Client: A tyrosine sits where a helix gives way to a loop in my target, Endonuclease III from Chlamydiaceae. What does a nanobody need to bind there?

The target sequence: MKQYWEKFLAGFVLENKIHIKNFIISTLNEFFPNPKPSLTEWKTPFQLLVAILLSGNSTDKAVNSVTPKLFASAPDAQALSRLPLEELYLIILPCGLGKRKAEYLHNLSKILLEKYRGEPPASLELLTKLPGVGRKTASVFLGIIYDIPTFPVDTHILRLSQRWGISNKRSPSAAEKDLVLFFGNMNSPKLHLQLIYYARNYCPALYHDVNKCRICWHLSNSCKKNVKPLKK

The starting nanobody: EVQLVESGGGLVQAGGSLRLSCAASGFTYKVIARTWYRQAPGKEREWVAAIFSDGGTDYADSVKGRFTISRDNSKNTVYLQMNSLKPEDTAVYYCNVKEFDLIGRKFSYWGQGTQVTVSS

In silico complex, binder last:
């Protein structure tokens, strides 16, 4: 069944992929015409990078709850580098992995001062060399600040890519190229937010109701087959 | 007020070269990126190349190795050197500037565009 579905999708001509893409984009624009950013309490590229780092293994609500106090005490790299580790840890305590994150932020701020005049570099390669900054963090940062067409893939977007037949990969990093190819010039920070919100609200990992997931329902019916998405 | 003026477009044969210029004035806040976009007839506007405040550059895969972005800060001008041009490079090319204000709002400014036509 899964191999037949994959072969059927591989037999689609380029024009069918364009129709599927257009339906996805149209549906996302209808449901989420103006998606709001999940991280809201930052004012500079430095502050955004810190907020994205904090969001790893933490909720956006937890991050937004600590960043006002953090950035009042440490608005830039110089101030953060001078903040005692104990005080930094206490400020970010509601976020997961707080002790490790405090060490990352302290060291990151020092590197920014020493090498980059206190500003995050506009390079994926240089960003990923910073403590606590992986490929996803760097990709999110570059997309938000510079509108560079990155595609940061998490488990939500991976799930969508598998259910919609965009990628058969099992990890987020492996699926990135398939998603970039599929969306092409439509790739944007807006699209990324829309995909995450759709995955959470209409295409969840658990209790997925195909009849309430318009995109999964459409793709199932467009193939004229009784192939159902993965279980609810 | 921010003003952007592109120049250097034109008609060129495939394999040829062009150099686009974008003169800028009127920046109020911190400029974080100077960017070239392009839009072919019937297609979405696409990102082509950027030069960032730290001097770093980045390119779309479709132009990497053929296009070079550079700047002259004394003239507030950004250049796009386009070599080995292909008919697929035919588009209106737009200059873009991104600024951040003191409260974290991002502003994006566009020029009016310059036509590049590559004949086969």
């Amino acid at each position: 069944m899964k191999q037949y579905w994959e072969k059927f999708l591989a037999g689609f001509v380029l024009e069918n992929k364009i129709h599927i893409k257009n339906f996805i984009i149209s549906t996302l624009n209808e449901f989420f015409p103006n998606p709001k950013p999940s991280l809201t309490e930052w004012k500079t590229p430095f502050q955004l990078l810190v907020a994205i780092l904090l969001s790893g293994n933490s909720t956006d609500k937890a991050v937004n709850s600590v960043t006002p106090k953090l950035f009042a005490s440490a608005p830039d790299a110089q101030a953060l580098s001078r903040l005692p580790l104990e005080e930094l840890y206490l400020i970010i305590l509601p976020c997961g992995l707080g002790k490790r994150k405090a060490e990352y932020l302290h060291n990151l701020s020092k590197i920014l001062l020493e090498k980059y005049r206190g500003e995050p570099p506009a390079s994926l390669e240089l960003l990923t060399k910073l403590p606590g900054v992986g490929r996803k963090t760097a990709s999110v940062f570059l997309g938000i600040i510079y509108d560079i067409p990155t595609f940061p893939v998490d488990t939500h977007i991976l799930r969508l890519s598998q259910r919609w037949g965009i990628s058969n990969k099992r990890s987020p990093s492996a699926a990135e190229k398939d998603l970039v190819l599929f969306f092409g010039n439509m790739n944007s920070p807006k699209l990324h937010l829309q995909l995450i919100y759709y995955a959470r609200n209409y295409c969840p990992a658990l209790y997925h109701d195909v009849n309430k997931c318009r995109i999964c329902w459409h793709l199932s019916n467009s193939c004229k087959k009784n192939v159902k998405p993965l279980k609810k | 007020e921010v003003q952007l003026v592109e120049s250097g477009g034109g008609l060129v044969q495939a394999g040829g070269s062009l150099r686009l210029s974008c003169a800028a004035s009127g920046f109020t806040y911190k400029v974080i990126a100077r960017t070239w976009y392009r839009q072919a007839p019937g297609k979405e506007r696409e990102w082509v190349a950027a030069i960032f405040s730290d001097g770093g550059t980045d390119y779309a895969d479709s132009v990497k190795g053929r296009f070079t972005i550079s700047r002259d800060n004394s003239k507030n001008t950004v250049y796009l050197q386009m070599n080995s041009l292909k008919p697929e490079d035919t588009a209106v090319y737009y200059c873009n500037v991104k600024e951040f204000d003191l409260i974290g709002r991002k502003f994006s400014y566009w020029g009016q565009g310059t036509q590049v036509t590559v004949s086969s």

Consultant: That is target Y146, numbering each chain sequentially rather than by an antibody scheme. Every structure and binding verdict here comes from computation, not experiment. The starting nanobody, our running best for now, has no reliably predicted placement on the target.

Client: Then binder F52, in CDR2, has no contacts to go on. Does the F52R mutant retain, exceed or fall short of the starting design's binding?

Consultant: It is predicted to fall short, so F52 stays. The mutant has no dependable placement either, so contacts cannot explain the difference.

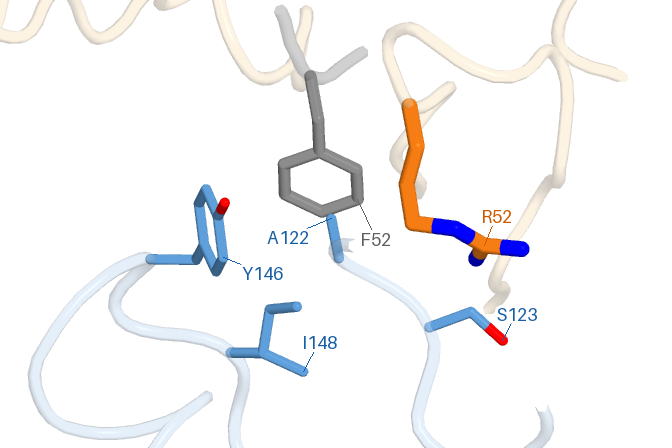
F52R, with the old side chain in gray, the new one in orange, and target A122, S123, Y146 and I148 in blue. The close-ups each come from a single predicted structure, whose polar contacts are dashed; the text goes by what most predictions agree on, which may be fewer bonds.

Client: Binder S108, in CDR3, likewise has no assignable contacts. Is S108N likely to make the binder stickier?

Consultant: Yes, it is predicted to be stickier, and it becomes the running best. The nanobody now settles into a defined position, with N108 just grazing target D147. So faint a contact hardly explains the gain.

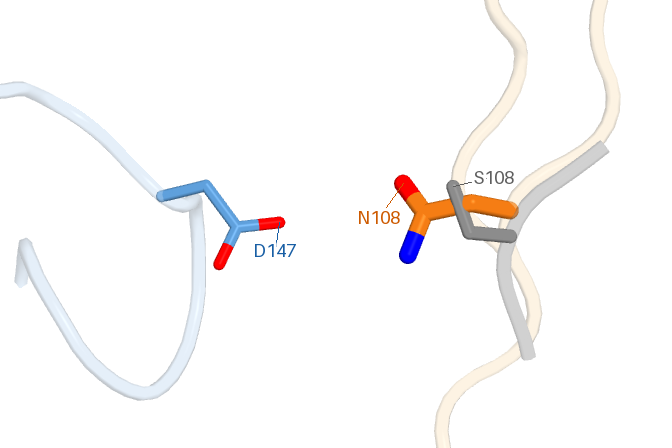
S108N, shown with target D147.

Client: In that design, binder I32 in CDR1 rests against target I145 and Y146. Is binding lost with I32M?

Consultant: Yes, predicted binding declines sharply, so I32 stays. The mutant no longer docks convincingly. Methionine is also hydrophobic, which suggests a problem of shape: its longer, unbranched chain may fit poorly where compact isoleucine meets the helix.

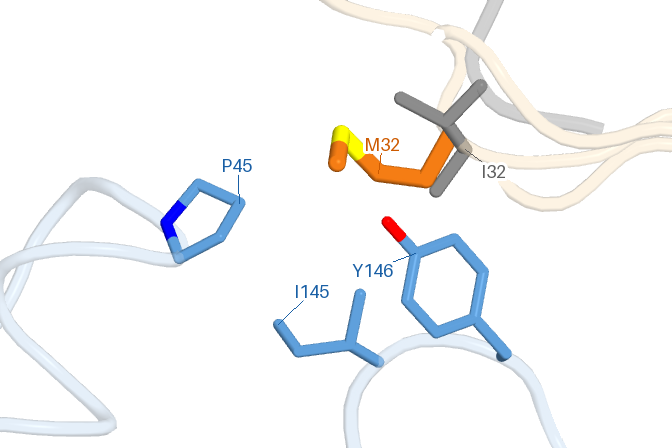
I32M, shown with target P45, I145 and Y146.

Client: Binder F52 now lies against target A122, Y146 and I148. How does F52Y compare with the running best?

Consultant: It falls far short in the prediction, and we keep F52. No trustworthy complex emerges. Tyrosine adds only a hydroxyl, so I infer that this largely nonpolar patch has no room for it, or buries it without a hydrogen-bond partner.

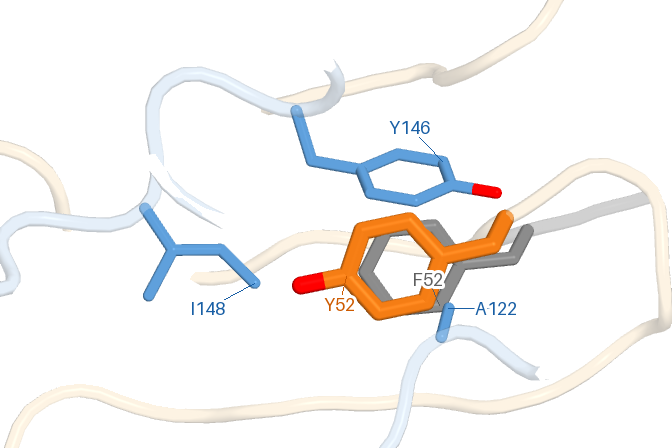
F52Y, shown with target A122, Y146 and I148.

Client: Binder G56, in CDR2, makes no consistent contact with the target. Is G56N likely to make the binder stickier?

Consultant: Yes, it is expected to be far stickier, making S108N+G56N the running best. N56 nestles against target A122, and binder D54 gains a hydrogen bond to the backbone of that same alanine. Asparagine probably helps both by supplying a side chain where glycine has none and by steadying the loop so that D54 can reach its partner.

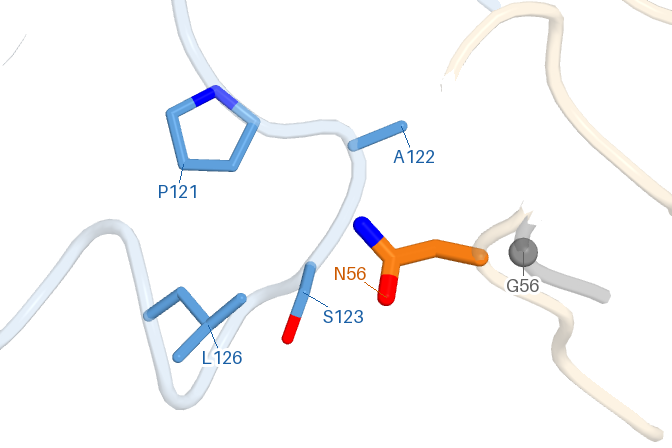
G56N, shown with target P121, A122, S123 and L126.

Client: With binder N56 leaning on target A122, is binding lost with N56E?

Consultant: Yes, modelled binding declines steeply, so N56 remains. The mutant's position on the target becomes uncertain. Glutamate is longer and charged, and may be hard to accommodate against a small nonpolar alanine, especially with the binder's own acidic D54 nearby.

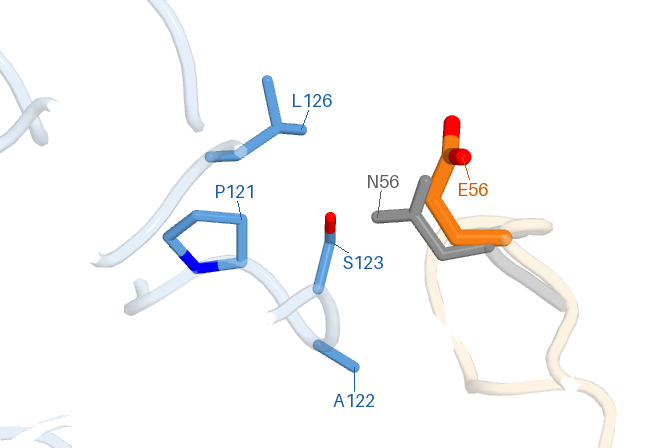
N56E laid onto the earlier design's pose, with target P121, A122, S123 and L126.

Client: Back to binder F52 and its contacts with target A122, Y146 and I148. Does F52D match, beat or trail the running best?

Consultant: It is predicted to trail by a wide margin and is dropped. There is no credible docked arrangement. Aspartate likely leaves the hydrophobic patch poorly covered while bringing a charge that is costly to take out of water.

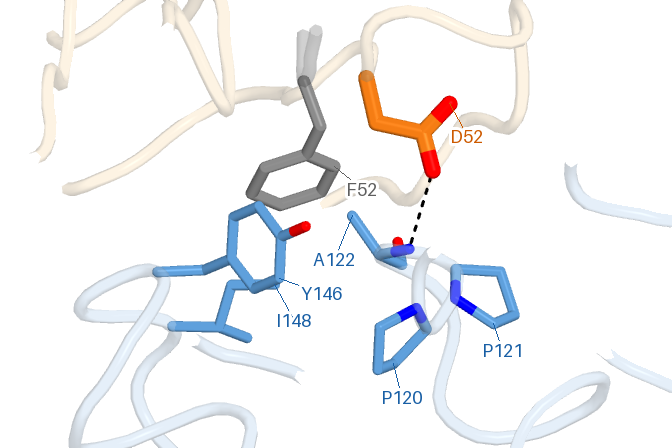
F52D, shown with target P120, P121, A122, Y146 and I148.

Client: Binder I32 still touches target I145 and Y146. Is I32T likely to make the binder stickier?

Consultant: No, it is predicted to be much less sticky, and I32 stays. The mutant finds no settled position. Threonine branches close to the backbone just as isoleucine does, but it is smaller and carries a hydroxyl. Branching alone apparently isn't enough, and the side chain probably has to be nonpolar too.

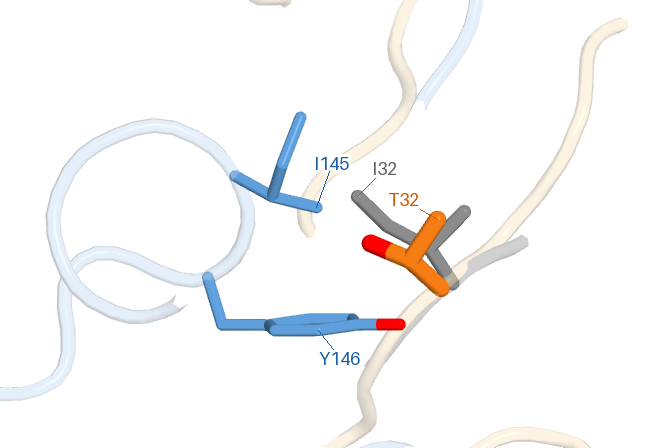
I32T laid onto the earlier design's pose, with target I145 and Y146.

Client: F52M replaces the binder ring that meets target A122, Y146 and I148. Is binding lost?

Consultant: No, predicted binding is gained, and S108N+G56N+F52M becomes the running best. M52 touches the same target residues, so the benefit may lie in the quality of the fit. Methionine keeps the hydrophobic character and can bend to a surface in ways a rigid ring cannot. Compare its effect at binder position 32: hydrophobic side chains are not interchangeable.

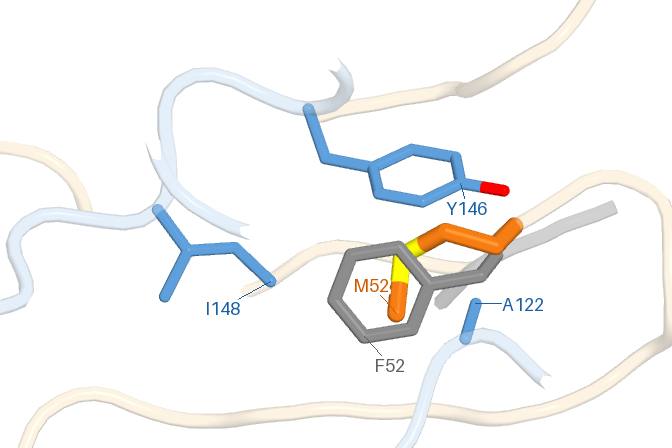
F52M, shown with target A122, Y146 and I148.

Client: Binder D101, in CDR3, has no lasting contact with the target. Does D101N retain, exceed or fall short of the running best's binding?

Consultant: It retains about the same computed binding and is not carried forward. N101 makes no regular contact either, which is presumably why removing the charge matters little.

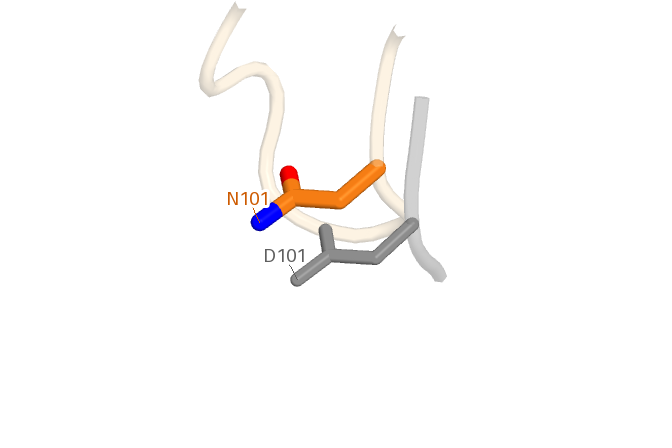
D101N, with no target residue close enough to be drawn.

Client: Binder K98, also in CDR3, lies along target Y146 and D147 and forms a salt bridge with the aspartate. Is K98N likely to make the binder stickier?

Consultant: No, it is expected to be less sticky, so K98 stays. N98 hydrogen-bonds to target D147, but the salt bridge and the packing against Y146 and D147 are gone. A short neutral amide seems only a partial substitute for lysine, whose long hydrocarbon stem and charged tip each have a job here.

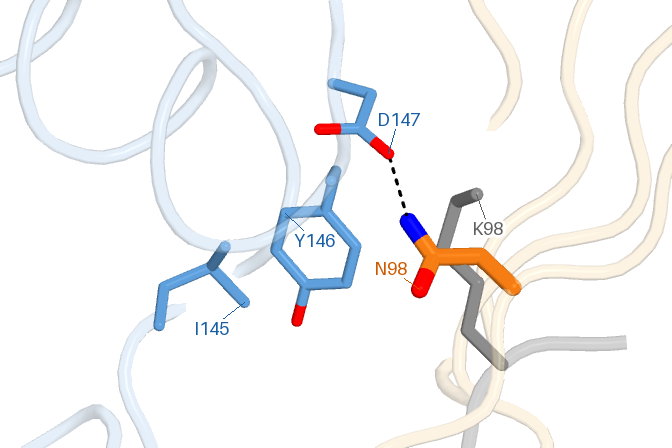
K98N, shown with target I145, Y146 and D147.

Client: Returning to binder N56, which sits against target A122, is binding lost with N56P?

Consultant: Yes, it declines heavily in the prediction, and we keep N56. The nanobody can no longer be placed with any assurance. Proline restricts the backbone and lacks an amide hydrogen, so it may distort the CDR2 turn that presents binder D54 to the target.

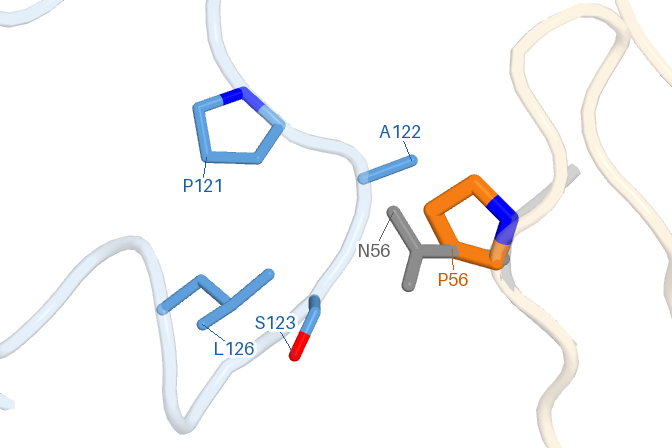
N56P laid onto the earlier design's pose, with target P121, A122, S123 and L126.

Client: I32V shortens the binder side chain that meets target I145 and Y146. Does it match, beat or trail the running best?

Consultant: It roughly matches it in predicted binding, so the running best keeps I32. V32 still touches target Y146 but no longer I145, and binder F100 loses its contact with target P45. Those losses carry no evident cost. Valine is nonpolar and branched near the backbone, a combination that methionine and threonine each lack, which may be why it is tolerated.

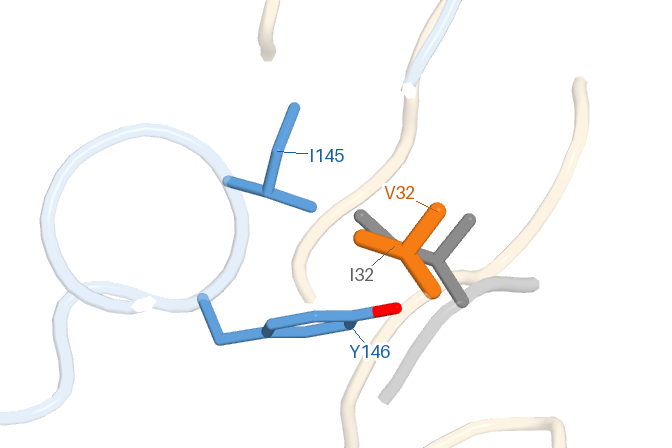
I32V, shown with target I145 and Y146.

Client: Binder I103, in CDR3, only brushes target K43. Is I103L likely to make the binder stickier?

Consultant: No, modelled binding is essentially unchanged, and I103 stays. L103 skims target K43 just as lightly. Exchanging similar side chains at the rim of the interface probably alters little that the target encounters.

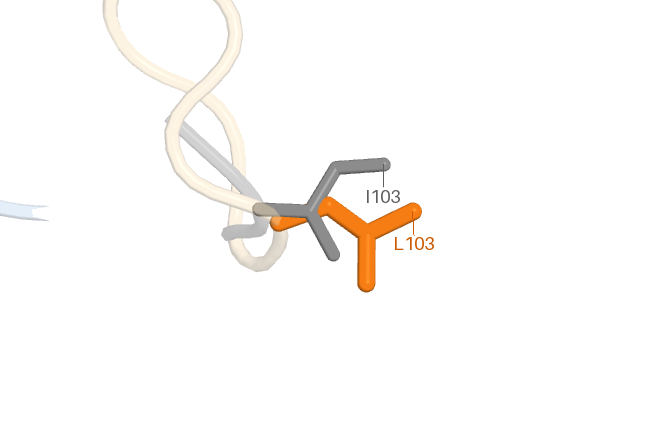
I103L, with no target residue near enough to be drawn.

Client: Binder K98 still has its contact with target Y146 and its salt bridge to D147. Is binding lost with K98G?

Consultant: Yes, predicted binding declines drastically, so K98 is kept. No clear binding position survives. Glycine offers neither packing nor a side-chain partner for target D147, which could explain why it fares worse than asparagine, with its remaining hydrogen bond.

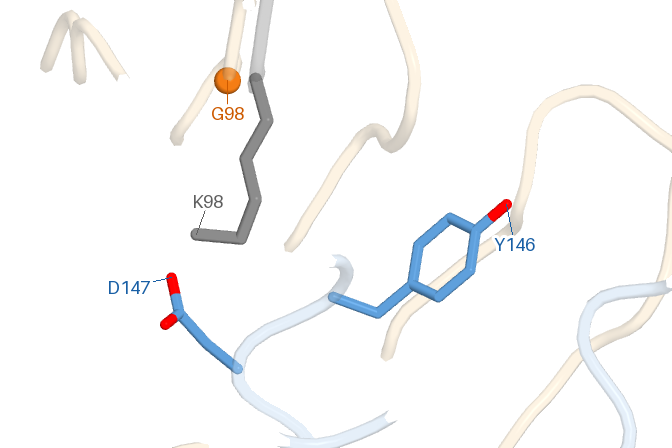
K98G, shown with target Y146 and D147.

Client: Which design comes out best overall?

Consultant: The one carrying the substitutions F52M+G56N+S108N. It is predicted to bind far better than the start, with a confidently modelled interface.

Its sequence: EVQLVESGGGLVQAGGSLRLSCAASGFTYKVIARTWYRQAPGKEREWVAAIMSDGNTDYADSVKGRFTISRDNSKNTVYLQMNSLKPEDTAVYYCNVKEFDLIGRKFNYWGQGTQVTVSS

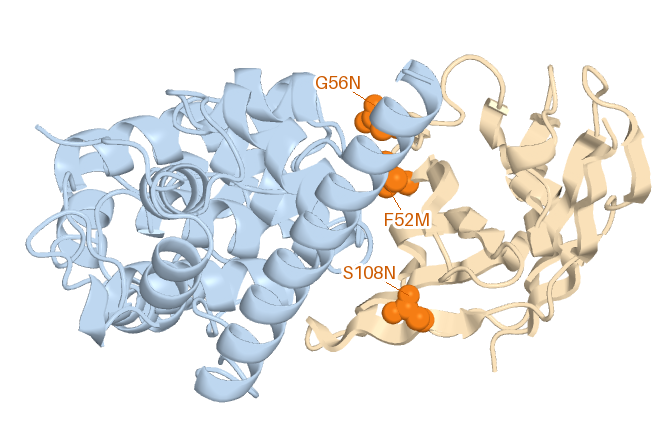
The whole final complex, with the target in pale blue, the binder in pale orange, and the side chains changed by F52M+G56N+S108N as orange spheres.

Client: So what does this target want from a binder?

Consultant: The predictions favor well-fitted nonpolar side chains around target Y146, with polar contacts alongside. Binder position 52 does best with methionine against target A122, Y146 and I148, while position 32 suits isoleucine or valine. Asparagine is favored at binder position 56, where it touches target A122 and accompanies the hydrogen bond from binder D54. Lysine is favored at position 98, spanning target Y146 and D147. Asparagine at 108 also helps, for unclear reasons.

Other modelled contacts are untested by substitution. Binder F100 rests on target W42, P45 and I145, and binder K106 forms a salt bridge with target D147 and a hydrogen bond to the backbone of I144. From the binder's framework, W47 covers target I148 and P149, and E44 hydrogen-bonds to target N185.

Conservative changes at binder positions 101 and 103 make little predicted difference. What the predictions advise avoiding on the binder is a charge or a tyrosine at 52, methionine or threonine at 32, glycine, glutamate or proline at 56, and trading the lysine at 98 for something short and neutral.